# Minibinder design against an ester cyclase

The target is an ester cyclase from Alphaproteobacteria, possibly a single domain of the full protein.

Target sequence: MSAEAAKAVVRRFYTELFRDLALAEECISPDYVDHNNADAGHGPNVLRSHVAALLHTFPDFTIETEDILAEGDRVVTRVSGRGTHAGTWMQIEPTGSVIHVKGINIDRVSNWRIVEHWGEADTVGMLIQMGVAPFSGRAIGEPPTPW

Starting minibinder, 75 residues: GRKEEVAEYLKAFEKLAKIYADKPRLAEMFEQLVKIAKAMLKSPDEDLDYWERKLLAAYQEGNTALREFEAELQR

The target's site combines a hydrophobic patch (Met90, Val124, Leu127, Ile128) with acidic Glu120 and Asp122. It extends to terminal Trp147 and a polar region around Asn37 and His50. The binder engages it through helices 1 and 3.

All structures and effects here come from computation, not from experiment. Each mutant is built on and compared with the current lead, initially the starting design.

## 1. Mutant K23R/Y59L/Q74E

Binder Tyr59 hydrogen-bonds to target Asp122 and the Gly125 backbone and lies against Val124 and Trp147. Binder Lys23 and Gln74 only graze the target. The mutant comes out far behind in the prediction. Arg23 and Glu74 gain hydrogen bonds to target Gln91 and His50, but Leu59 retains only Val124 and the binder shifts. Losing the tyrosine's ring and hydroxyl is the likeliest cause.

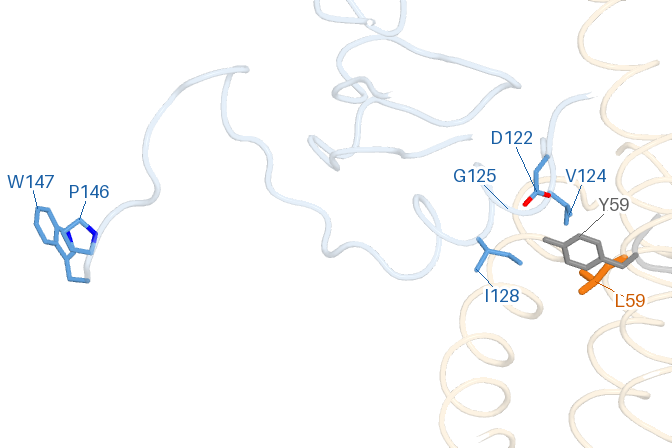
Y59L near target Asp122, Val124 and Trp147, with the old side chain gray, the new one orange and target residues blue. Only one of the repeated predictions is pictured each time, with dashes for its possible hydrogen bonds; the description keeps to bonds found in a majority of the models.

## 2. Mutant E8D/E52S/L66N

Binder Leu66 nestles among target Met90, Thr123, Val124 and Leu127, Glu8 meets target Phe135 and Ser136, and Glu52 meets target Trp147. The modelled interface deteriorates sharply. No reliable placement emerges, plausibly because polar Asn66 suits the hydrophobic patch poorly.

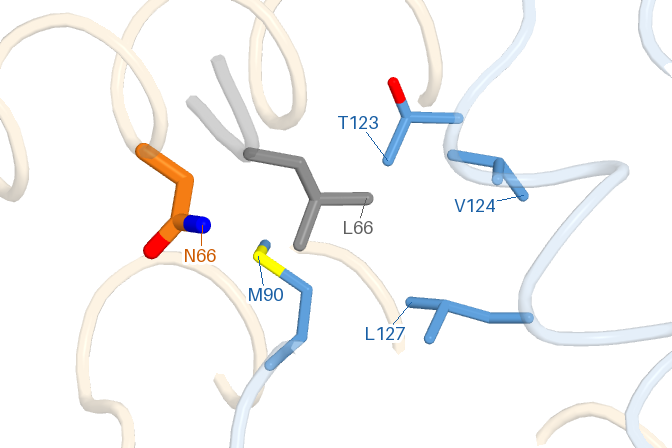
L66N overlaid on the earlier pose, among target Met90, Thr123, Val124 and Leu127.

## 3. Mutant E5D/E52P/R75H

Binder Glu5 and Arg75 graze target Thr145 and Asp39, respectively, while Glu52 contacts target Trp147. This combination comes out behind in the prediction. Asp5 gains a salt bridge to target Arg138, but His75 has no stable partner and binder Tyr9 loses Trp147. Pro52 keeps its contact but, lacking a backbone NH, may strain helix 3.

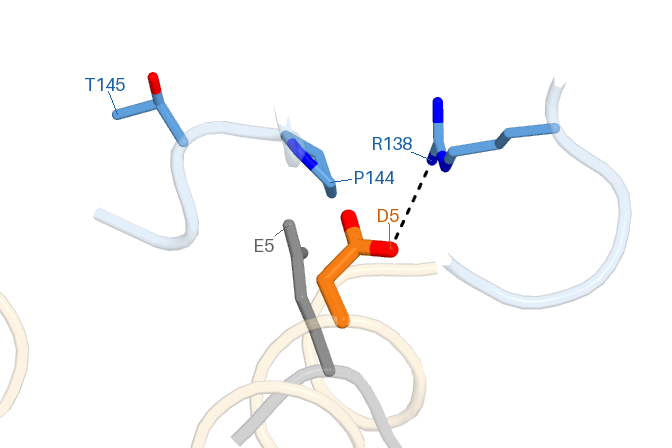
E5D beside target Arg138, Pro144 and Thr145.

## 4. Mutant L56W/N63W/F69N

Along binder helix 3, Leu56 touches target Trp147, Phe69 touches target Met90, and Asn63 hydrogen-bonds to target Asp122 and the Thr123 and Val124 backbone. In the prediction, the mutant falls far behind. Its placement is uncertain; tryptophan may be too bulky at position 63, and Asn69 removes hydrophobic surface.

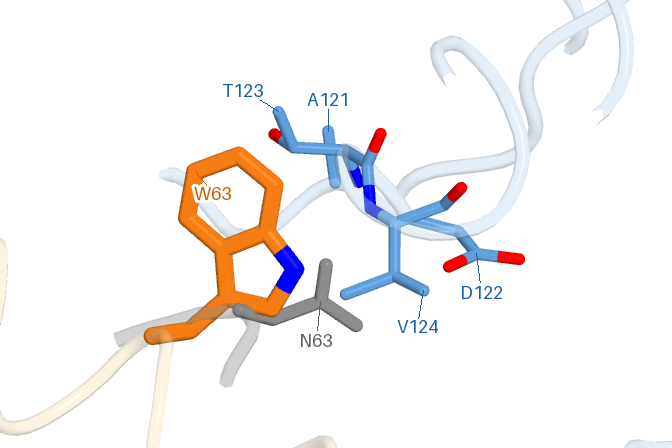
N63W overlaid on the earlier pose, beside target Ala121 through Val124.

## 5. Mutant K23Q/M40F/L56R

Lys23, in a binder loop, grazes target Gln91, Met40 in helix 2 has no stable target contact, and Leu56 meets target Trp147. The modelled interface improves, making this the current lead. Gln23 hydrogen-bonds to Gln91, and Arg56 lies against Trp147, whose ring can favor a cation. Either may help, as could Phe40 within the binder, even though binder Asn63 loses its hydrogen bond to target Asp122.

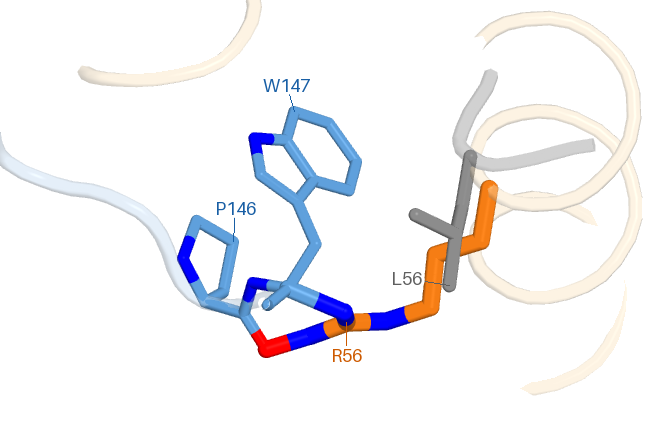
L56R beside target Pro146 and Trp147.

## 6. Mutant K15N/E52D/L55Y

Binder Lys15 skims target Gly131 through Ala133. Binder Leu55 rests on target Trp147, which Glu52 now only brushes. The mutant lands far behind in the prediction, with no dependable binding arrangement. Tyr55 may crowd Trp147, while asparagine and aspartate may weaken the helices.

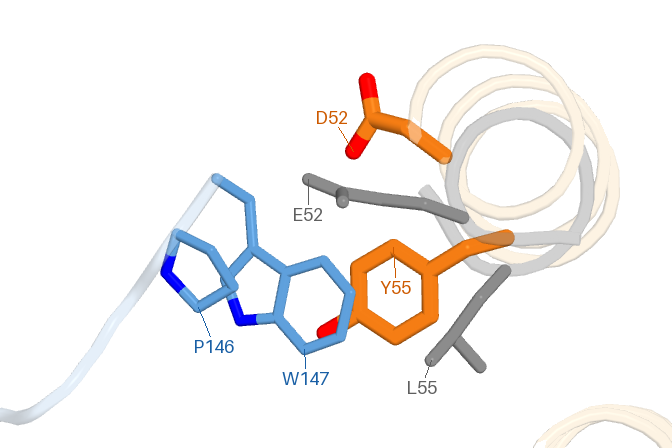
L55Y/E52D overlaid on the earlier pose, beside target Pro146 and Trp147.

## 7. Mutant Y20N/Y59F/F69W

Binder Tyr20 hydrogen-bonds to the target's Met90 backbone, Tyr59 bonds to target Asp122 and Gly125, and binder Phe69 contacts Met90. The modelled interface deteriorates greatly, and the binder cannot be placed reliably. Removing both tyrosine hydroxyls is a plausible cause, though bulky Trp69 may contribute.

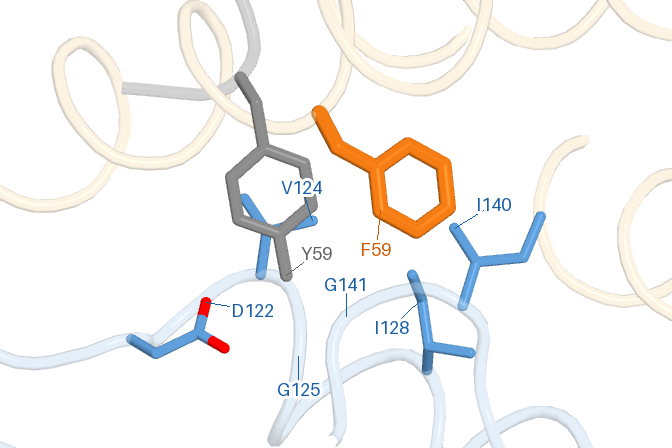
Y59F near target Asp122, Val124 and Gly125.

## 8. Mutant A12G/R56M/A71L

Binder Ala12 contacts target Ile128, Arg56 contacts target Trp147, and Ala71 grazes target Asn36 and Asn37. The prediction puts the mutant about level with the current lead, which stays. Positions 12 and 56 give up packing, perhaps offset by Leu71 reaching Asn37 and binder Phe13 reaching target Val124 and Ile128.

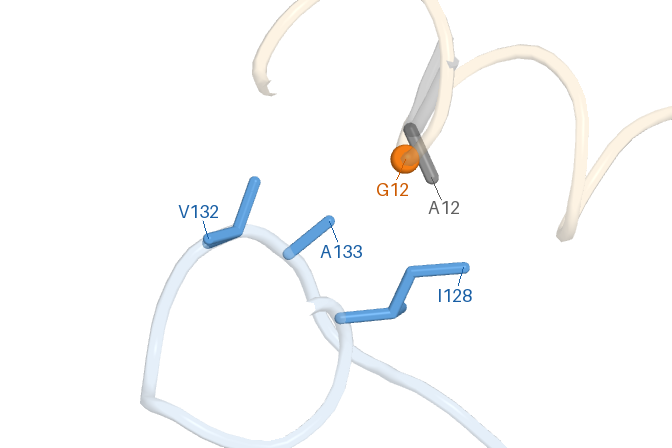
A12G near target Ile128, Val132 and Ala133.

## 9. Mutant Y20F/S43A/Y59R

Binder Tyr20 and Tyr59 hydrogen-bond at target Met90 and Asp122, respectively, while binder loop residue Ser43 has no stable target contact. Here the modelled interface deteriorates. Phe20 touches Met90 without the hydrogen bond, and Arg59 forms a salt bridge with Asp122 but loses the bond to target Gly125. Charge pairing apparently does not make up for the two tyrosines.

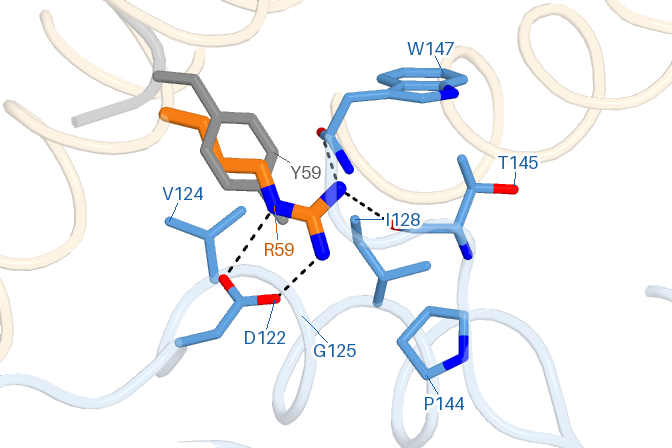
Y59R near target Asp122, Val124 and Trp147.

## 10. Mutant R56M/R67Q/L73F

Binder Arg67 forms a salt bridge with target Glu120, while Arg56 and Leu73 contact target Trp147 and Met90. The mutant comes out behind in the prediction. Gln67 trades the salt bridge for a hydrogen bond to the target's Gly119 backbone, and Met56 and Phe73 lack stable target contacts. Since mutant 8 tolerates R56M, the other two replacements are likelier causes.

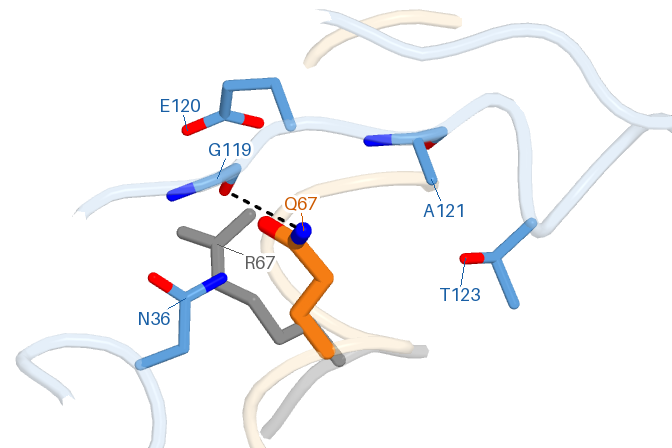
R67Q near target Asn36, Gly119 and Glu120.

## 11. Mutant K15E/M29R/Q74L

Binder Lys15 skims the target's Val132 loop, Met29 has no stable target contact, and Gln74 hydrogen-bonds to target Asn37. The mutant comes out ahead in the prediction and becomes the current lead. Leu74 lies against target His50, and binder Ala71 and Arg75 engage Asn37, although binder Glu70 loses its hydrogen bond to target Trp89. With Glu15 hardly in contact and Arg29 unengaged, a closer fit at the end of helix 3 is the likely benefit.

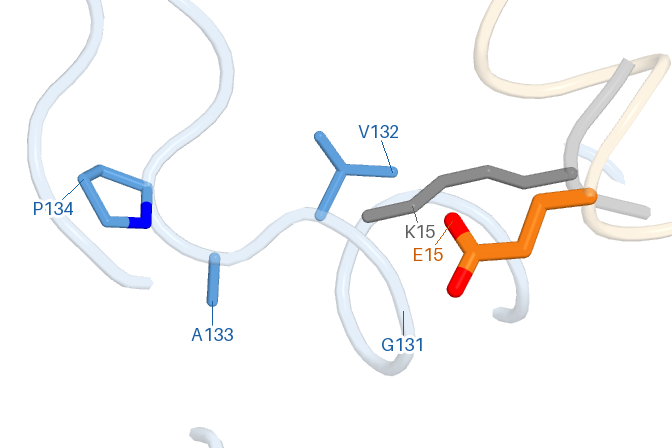
K15E beside target Gly131 through Pro134.

## 12. Mutant D45E/G62V/E68D

Binder Gly62 brushes target Val124, whereas Asp45 and Glu68 have no lasting target contacts. The modelled interface is essentially unchanged, and the replacements are not kept. Val62 now packs against Val124 and binder Glu70 regains its bond to target Trp89, so extra contacts need not bring a gain.

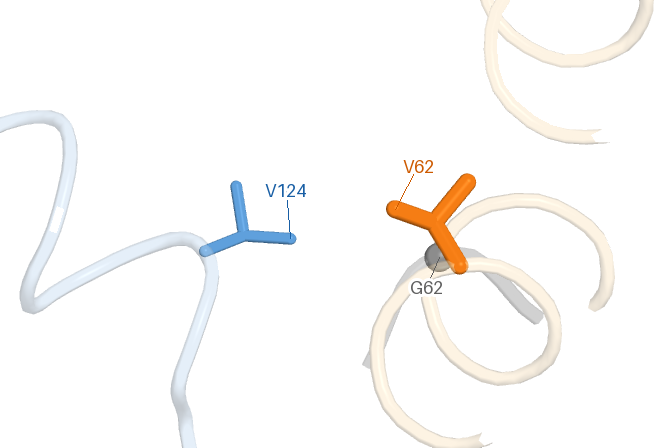
G62V beside target Val124.

## 13. Mutant F30N/L55F/A71E

Binder Phe30 grazes target Val124 and Leu127, while Leu55 and Ala71 meet target Trp147 and Asn37. The prediction leaves this mutant far behind, without a trustworthy placement. Asn30 may disrupt the binder's core, and Phe55 may crowd Trp147, as suspected for tyrosine there.

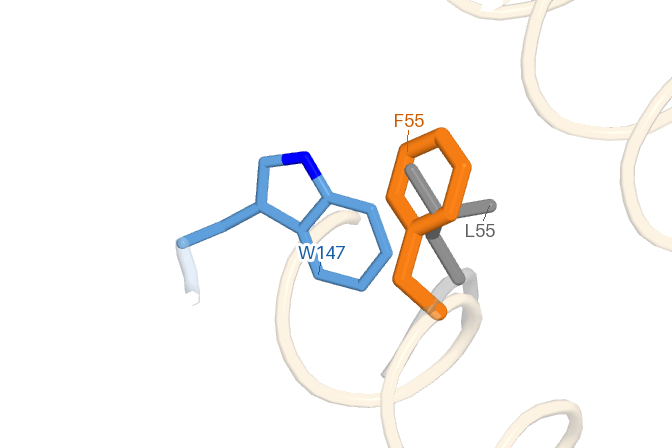
L55F beside target Trp147.

## 14. Mutant Q23H/L55M/R56E

Binder Gln23 now only grazes target Gln91. Binder Leu55 and Arg56 contact target Trp147, with Arg56 also bonding to its backbone. The mutant comes out about even in the prediction, so the current lead stands. Met55 preserves the packing, Glu56 hardly reaches Trp147, and His23 disengages, suggesting that neither Arg56 nor Gln23 is essential.

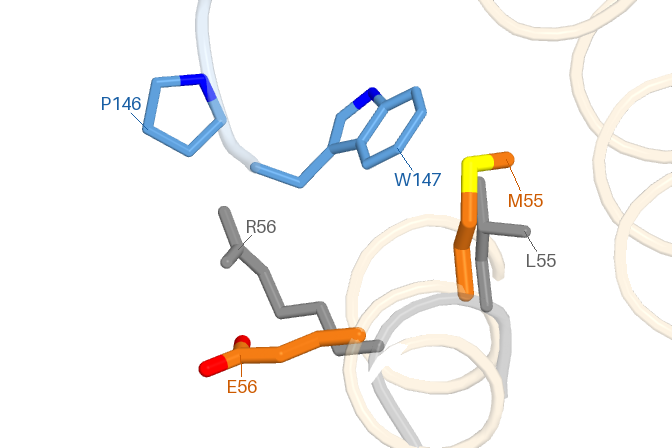
R56E/L55M beside target Pro146 and Trp147.

## 15. Mutant A12T/L66I/A71V

Binder Ala12 and Ala71 touch target Ile128 and Asn37, and Leu66 sits in the target's hydrophobic patch. A large deterioration of the modelled interface follows. All three positions keep their partners, so their contacts do not explain it, although binder Glu70 and Leu74 lose target Met90 and His50. Three beta-branched side chains may be hard for the helices to accommodate.

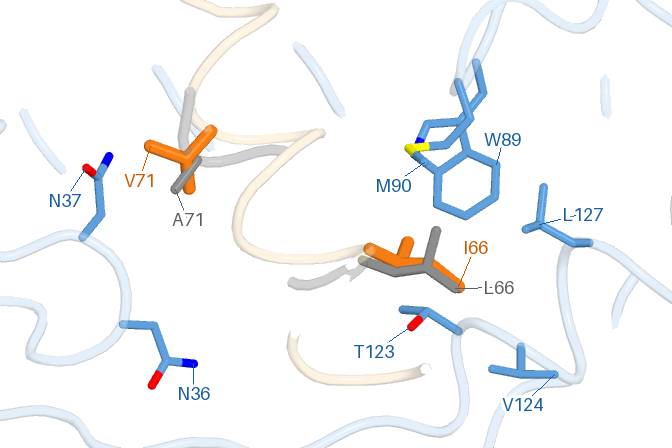
L66I/A71V near target Asn37, Met90, Val124 and Leu127.

## 16. Mutant E15K/R56Q/F69L

Binder Glu15 brushes target Val132, Arg56 engages target Trp147, and Phe69 covers target Met90 and Gln91. This mutant falls behind in the prediction. Lys15 packs against Val132, but Gln56 disengages and Leu69 retains only Met90. Binder Glu70 and Leu73 both lose Met90, so thinner packing there may be responsible.

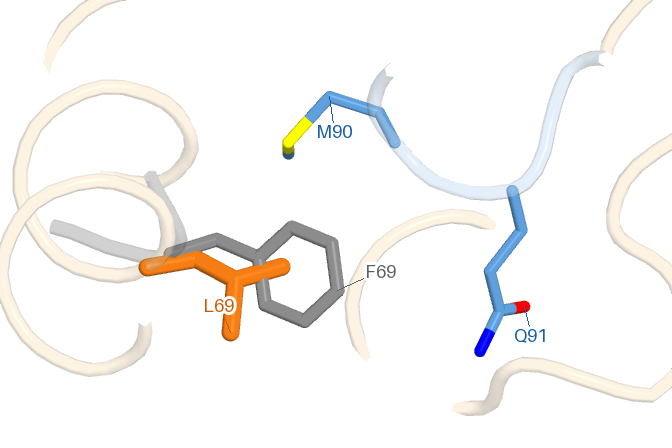
F69L beside target Met90 and Gln91.

## The resulting design

Mutant 11 is the best overall. It carries K23Q/M40F/L56R plus K15E/M29R/Q74L and comes out far ahead of the start in the prediction, with a confidently modelled interface.

Final sequence: GRKEEVAEYLKAFEELAKIYADQPRLAERFEQLVKIAKAFLKSPDEDLDYWERKLRAAYQEGNTALREFEAELLR

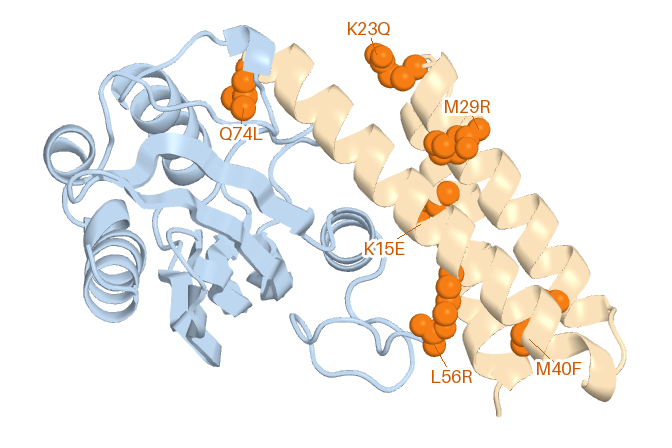
The final complex, with the target pale blue, the binder pale orange and side chains that differ from the start as orange spheres.

## What this target wants

No replacement is tested alone, so individual preferences are inferences. The predictions favor a helix carrying Tyr59 for both packing and hydrogen bonds around target Asp122, compact polar Asn63 against the target backbone, Leu66 in the hydrophobic patch, and positive Arg67 opposite target Glu120.

Around this center, they favor binder Tyr20, Phe69 and Leu73 at target Met90, a small residue at position 12 facing target Ile128, leucine or methionine at 55 against target Trp147, and hydrophobic Leu74 at target His50. Binder positions 23 and 56 appear more tolerant.

The predictions disfavor mutants that replace binder Tyr20, Tyr59 or Phe69, put an aromatic ring at 55 or 63, make 66 polar or beta-branched, or introduce proline into helix 3.